Reshaping a nanobody against p53 and DNA damage-regulated protein 1

A tryptophan, the only one in the target sequence, sat on a strand at the modelled binding site of p53 and DNA damage-regulated protein 1 from Parachela. The site also took in helices that mixed charged and hydrophobic side chains.

Target sequence: MEEVSTEALMNVVVDVEKLGDEIIADRYSIIDMDRIRNKNREALSAIRKPSELMKKEEHVWMNIGDLFIRTSKDQLGAILDEDQKYLDNEINKLRDNLKPKVAKMNTALGKPEVKGFDLQRLSKEEMDAVRQAMG

Starting nanobody (VHH): QVQLQESGGGLVQAGGSLRLSCAASGYTFSKLIMGWYRQAPGKEREFVAAITPGGITNYADSVKGRFTISRDNAKNTVYLQMNSLKPEDTAVYYCAARKYVLADRTYWGQGTQVTVSS

Every structure and effect on binding here came from a prediction model's assessment of the interface, and none was measured. Numbering ran sequentially along each chain, without an antibody scheme. Each step altered the baseline, meaning the best design so far, and was compared with it.

The first step changed the binder's K to W at position 31 in CDR1 and D to Y at position 104 in CDR3. K31 had rested against target Y86, and D104 had formed salt bridges with target R35 and K39. The variant ranked far worse. It could not be placed reliably on the target, so no contacts explained the result, though trading two charges for bulky rings may have spoiled the fit.

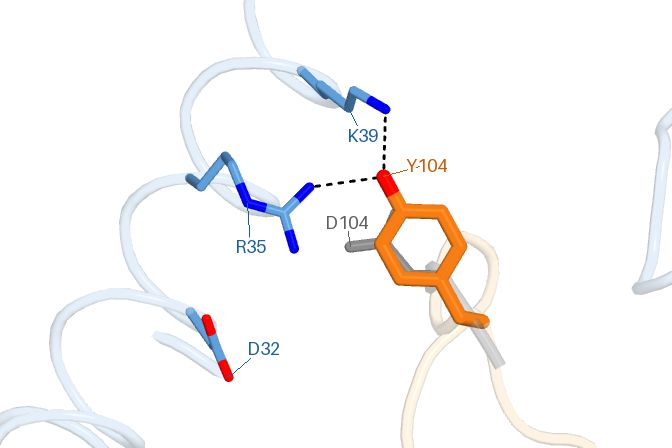
D to Y at position 104 near target D32, R35 and K39, with the old side chain gray, the new one orange and target residues blue. Each close-up shows one of several predicted models, with close polar atoms joined by dashes; a bond that most other predictions lack is treated as absent in the text.

Next came K to R at position 31, beside target Y86, and T to S at position 106, a CDR3 residue with no consistent partner. Predicted affinity increased, and the pair entered the baseline. R31 still lay against Y86, while S106 hydrogen-bonded to target D66. Unbranched serine may have presented its hydroxyl to that loop more easily, but either substitution could have contributed.

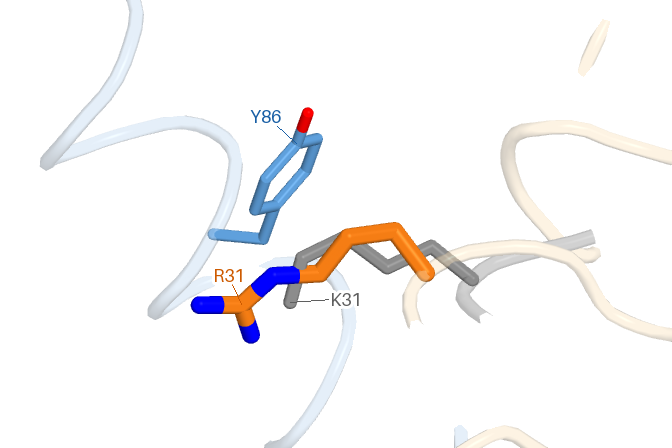
K to R at position 31 beside target Y86.

T to S at position 52 in CDR2 was then paired with D to R at position 104. T52 had touched target I79, and D104 had paired with target R35 and K39. This was predicted to impair binding, and the baseline stood. S52 only grazed I79, while R104 bridged to target D32 but approached the positive R35. Lost packing and charge repulsion may have outweighed the new bridge in this background.

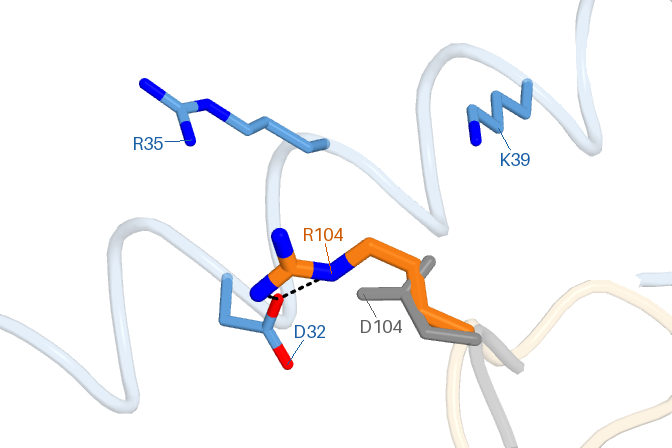
D to R at position 104 among target D32, R35 and K39.

The following step made Y to H at position 27 in CDR1 and L to F at position 102 in CDR3. Y27 had brushed target Y86, and L102 had nestled against target K39, N40 and L80. The design ranked about the same and was not kept. H27 had no lasting contact, whereas F102 also reached target A43, M62 and I64. A ring evidently fitted there, though the loss of polar bonds to K39 may have offset the extra packing.

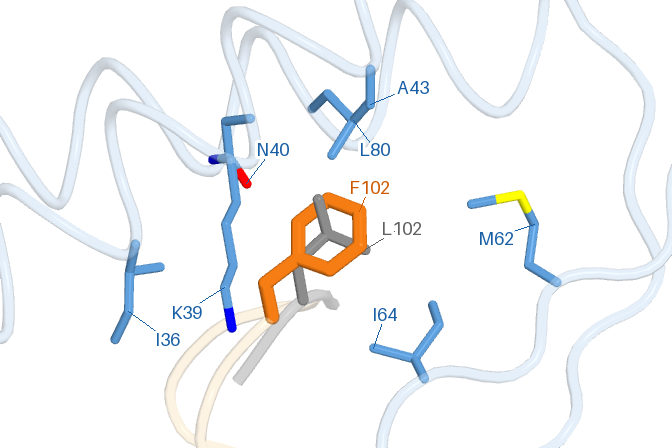
L to F at position 102 with target K39, N40, A43, M62, I64 and L80.

R to K at position 31 was tried with T to S at position 52, replacing residues that leaned on target Y86 and I79, respectively. The result was a poorer predicted binder and was dropped. K31 stayed on Y86, and S52 exchanged its I79 contact for a hydrogen bond to target E82. That exchange may have been a poor one, although the lysine's effect could not be separated from it.

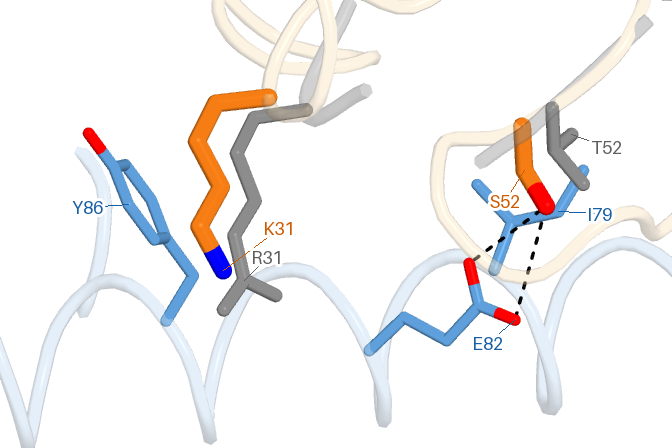
R to K at position 31 and T to S at position 52 with target I79, E82 and Y86.

Another step combined Y to W at position 27, at the fringe of target Y86, with L to E at position 102, which had contacted target K39, N40 and L80. It was computed to be strongly unfavorable and was discarded. No dependable arrangement of the complex emerged. Burying a carboxylate in a partly hydrophobic pocket was a plausible cost despite the nearby lysine, but the tryptophan may also have interfered.

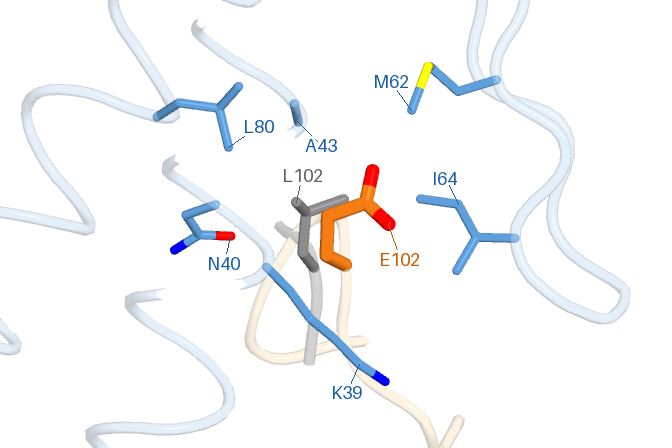
L to E at position 102 with target K39, N40, M62, I64 and L80.

P to R at position 53 in CDR2 came with L to Y at position 102. The proline had scarcely reached target E82, and the leucine still sat against target K39, N40 and L80. The pair was predicted to improve binding and joined the baseline. R53 formed a salt bridge with target D83 and lay against Y86, while Y102 added target A43, M62 and I64. Phenylalanine had reached the same residues without a net gain, which hinted at a role for R53 on the acidic helix without isolating it.

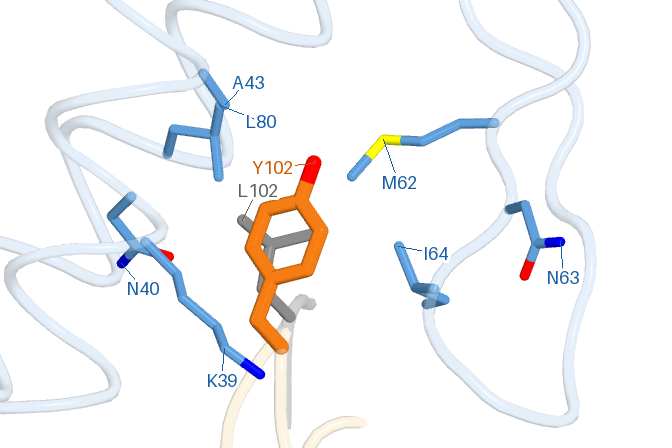
L to Y at position 102 with target K39, N40, A43, M62, I64 and L80.

The next substitutions were I to L at position 56 in CDR2 and S to K at position 106. I56 had covered target Q75, A78 and I79, while S106 had hydrogen-bonded to target D66 and touched L67. Predicted affinity was essentially unchanged, so the baseline remained. L56 shifted from Q75 to target E82, and K106 bonded to the backbone of target I64. These contacts may have compensated for those lost around D66 and L67.

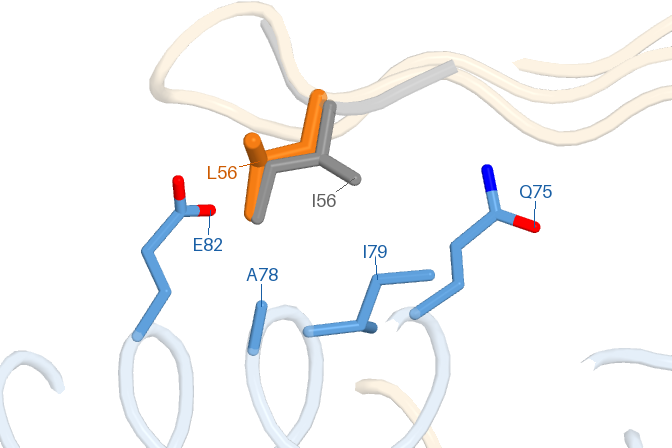
I to L at position 56 with target Q75, A78, I79 and E82.

Within CDR3, V to R at position 101 accompanied S to V at position 106. V101 had fitted against target L80 and D83, bonding to the latter through its backbone, and S106 had held target D66. Predicted affinity decreased sharply, and neither was retained. R101 bonded instead to the backbone of target N63, V106 found no stable partner, and binder R98 lost its bridge to D66. A long charged chain probably suited the valine's niche poorly, while V106 lacked a hydroxyl to offer the loop.

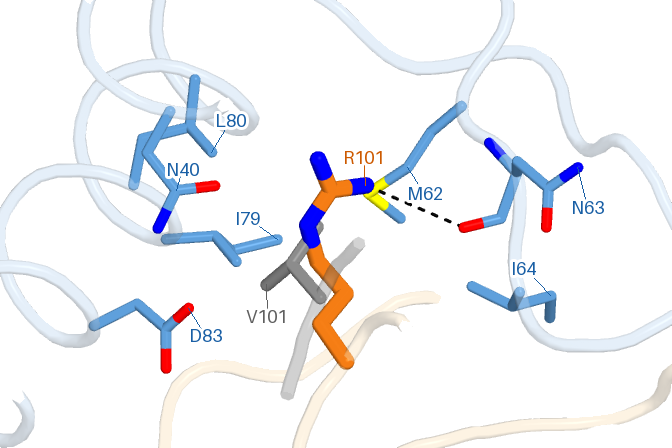
V to R at position 101 with target N63, I64, L80 and D83.

One step joined R to W at position 31, Y to F at position 100 in CDR3 and D to T at position 104. R31 had contacted target Y86 and E90, Y100 had lain among target M33, I36, Y86 and L87, and D104 had bridged to target R35. The variant ranked worse and was set aside. Both new rings packed against the target, but T104 only skimmed target D32. Losing the salt bridges to E90 and R35 was a possible cause.

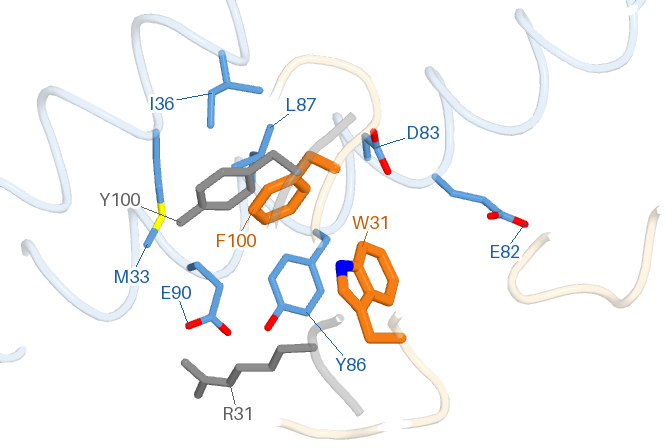
Y to F at position 100 and R to W at position 31 with target I36, D83, Y86, L87 and E90.

R to P at position 53 and S to T at position 106 followed. The arginine had engaged target D83 and Y86, and the serine target D66 and L67. This was a much poorer predicted binder, leaving the baseline in place. P53 made no persistent contact, and T106 merely brushed target I64 and G65. Binder R31 and R98 also lost salt bridges, suggesting that one or both replaced residues had supported a wider polar network.

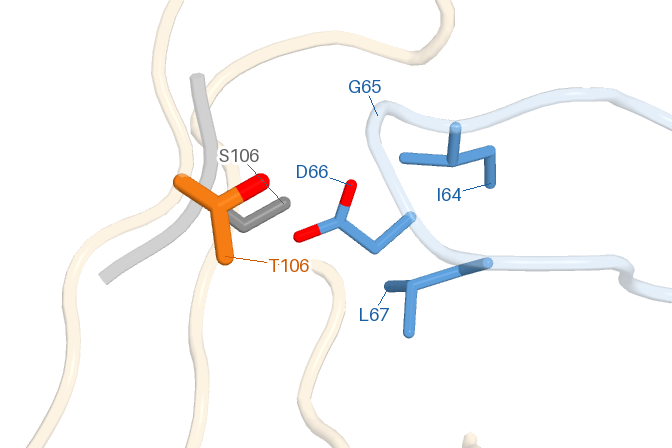
S to T at position 106 with target I64, G65, D66 and L67.

The next variant carried Y to K at position 59 in CDR2, Y to K at position 100 and Y to F at position 102. Y59 had grazed target R70, Y100 had occupied the patch around target I36 and L87, and Y102 had filled the pocket between target K39 and L80. It ranked far worse and was not adopted. K59 had no regular partner, and F102 kept most of the pocket contacts. K100 bridged to target D32 but packed only against I36, and binder V101 lost its bond to target D83. Removing the ring at position 100 seemed the likeliest cost.

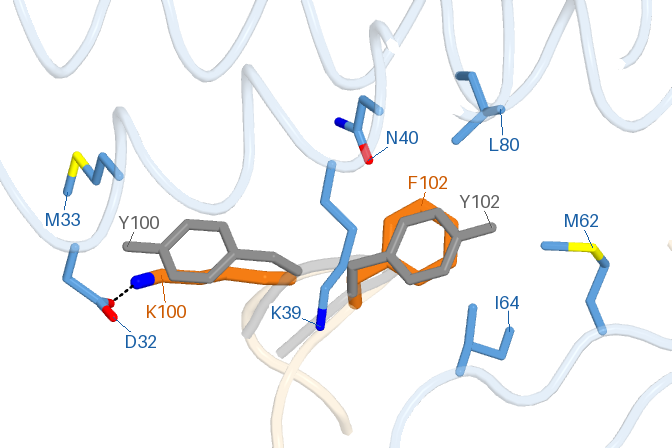
Y to F at position 102 and Y to K at position 100 with target D32, M33, K39, M62 and L80.

Y to R at position 100 was then combined with D to R at position 104. The tyrosine had spanned target M33, I36, Y86 and L87, and the aspartate had paired with target R35. Binding was predicted to be greatly impaired, so the baseline held. R100 hardly met I36, R104 lay loosely by target G65 and D66, and binder V101 again lost its bond to target D83. Without an aromatic anchor, CDR3 may have slipped.

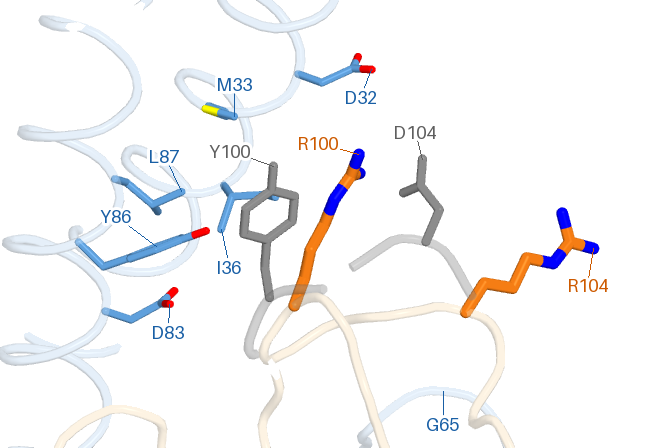
Y to R at position 100 and D to R at position 104 with target D32, I36, G65, Y86 and L87.

I to L at position 33 in CDR1 was tested with T to S at position 52 and D to R at position 104. I33 had just reached target D83, T52 had contacted target I79 and E82, and D104 had bridged to target R35 close to the like-charged D32. The combination was computed to be favorable and became the baseline. L33 and S52 both rested on I79, while R104 bridged to D32, still near R35. The latter two substitutions had ranked worse together earlier, so L33 or the intervening R53 and Y102 probably altered their effect.

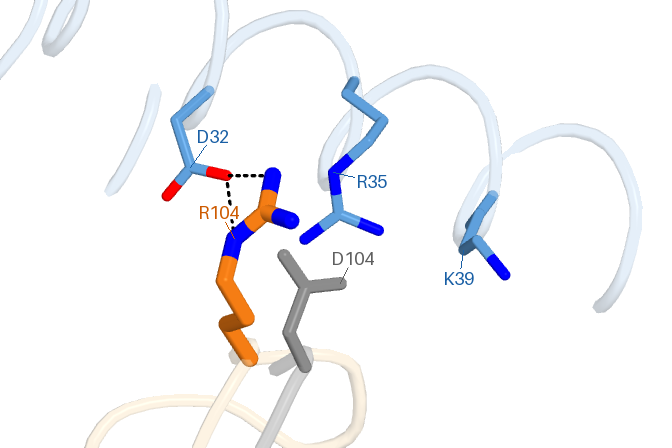
D to R at position 104 beside target D32, R35 and K39.

R to M at position 53 came with R to D at position 104. R53 had formed salt bridges with target E82 and D83, and R104 with target D32. Predicted affinity decreased, and both arginines stayed. M53 made only glancing contact with target I79, E82 and D83, while D104 brushed target K39 without regaining its bridge to R35. The lost charge pairs were a likely reason, though their shares were unresolved.

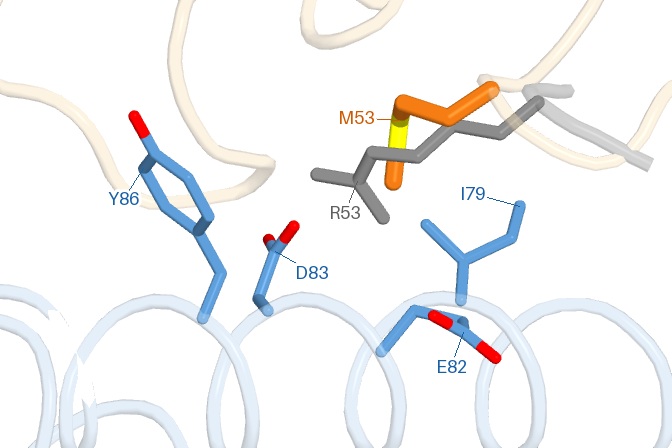
R to M at position 53 with target I79, E82, D83 and Y86.

The best design overall carried R31, L33, S52, R53, Y102, R104 and S106. It ranked far better than the start, with moderate confidence in its predicted interface.

Final nanobody: QVQLQESGGGLVQAGGSLRLSCAASGYTFSRLLMGWYRQAPGKEREFVAAISRGGITNYADSVKGRFTISRDNAKNTVYLQMNSLKPEDTAVYYCAARKYVYARRSYWGQGTQVTVSS

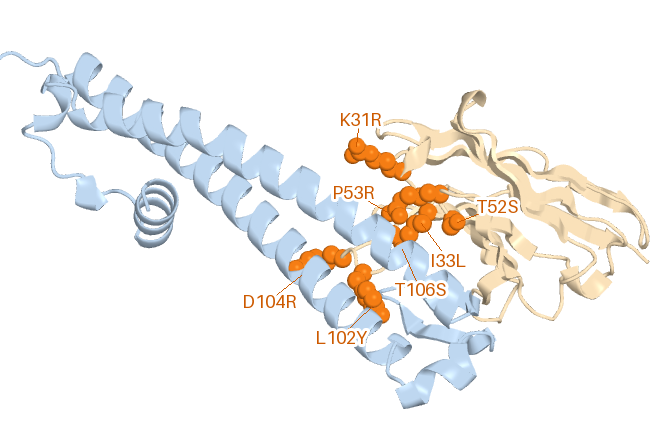
The final complex, with the target pale blue, the binder pale orange and side chains that differ from the start as orange spheres.

The predictions favored a CDR3 with an aromatic residue at position 100 against target I36 and L87, a compact hydrophobic residue at 101 with its backbone bonded to target D83, and tyrosine at 102 in the pocket lined by target K39, A43, I64 and L80. Around this core they favored arginines at 31 and 53 facing the target's acidic E90, E82 and D83, leucine at 33 on target I79, and serine at 106 joining binder R98 at target D66. Arginine at 104 and serine at 52 were favored only in one background. The unchanged framework supplied further packing, with F47 on the target's tryptophan, W61, and Y37 and W108 on target L67.

The predictions disfavored designs with a charge at positions 100 to 102, tryptophan at 31, loss of the arginine at 53, or valine or threonine at 106. Because substitutions always came in groups, each preference was an inference from combinations.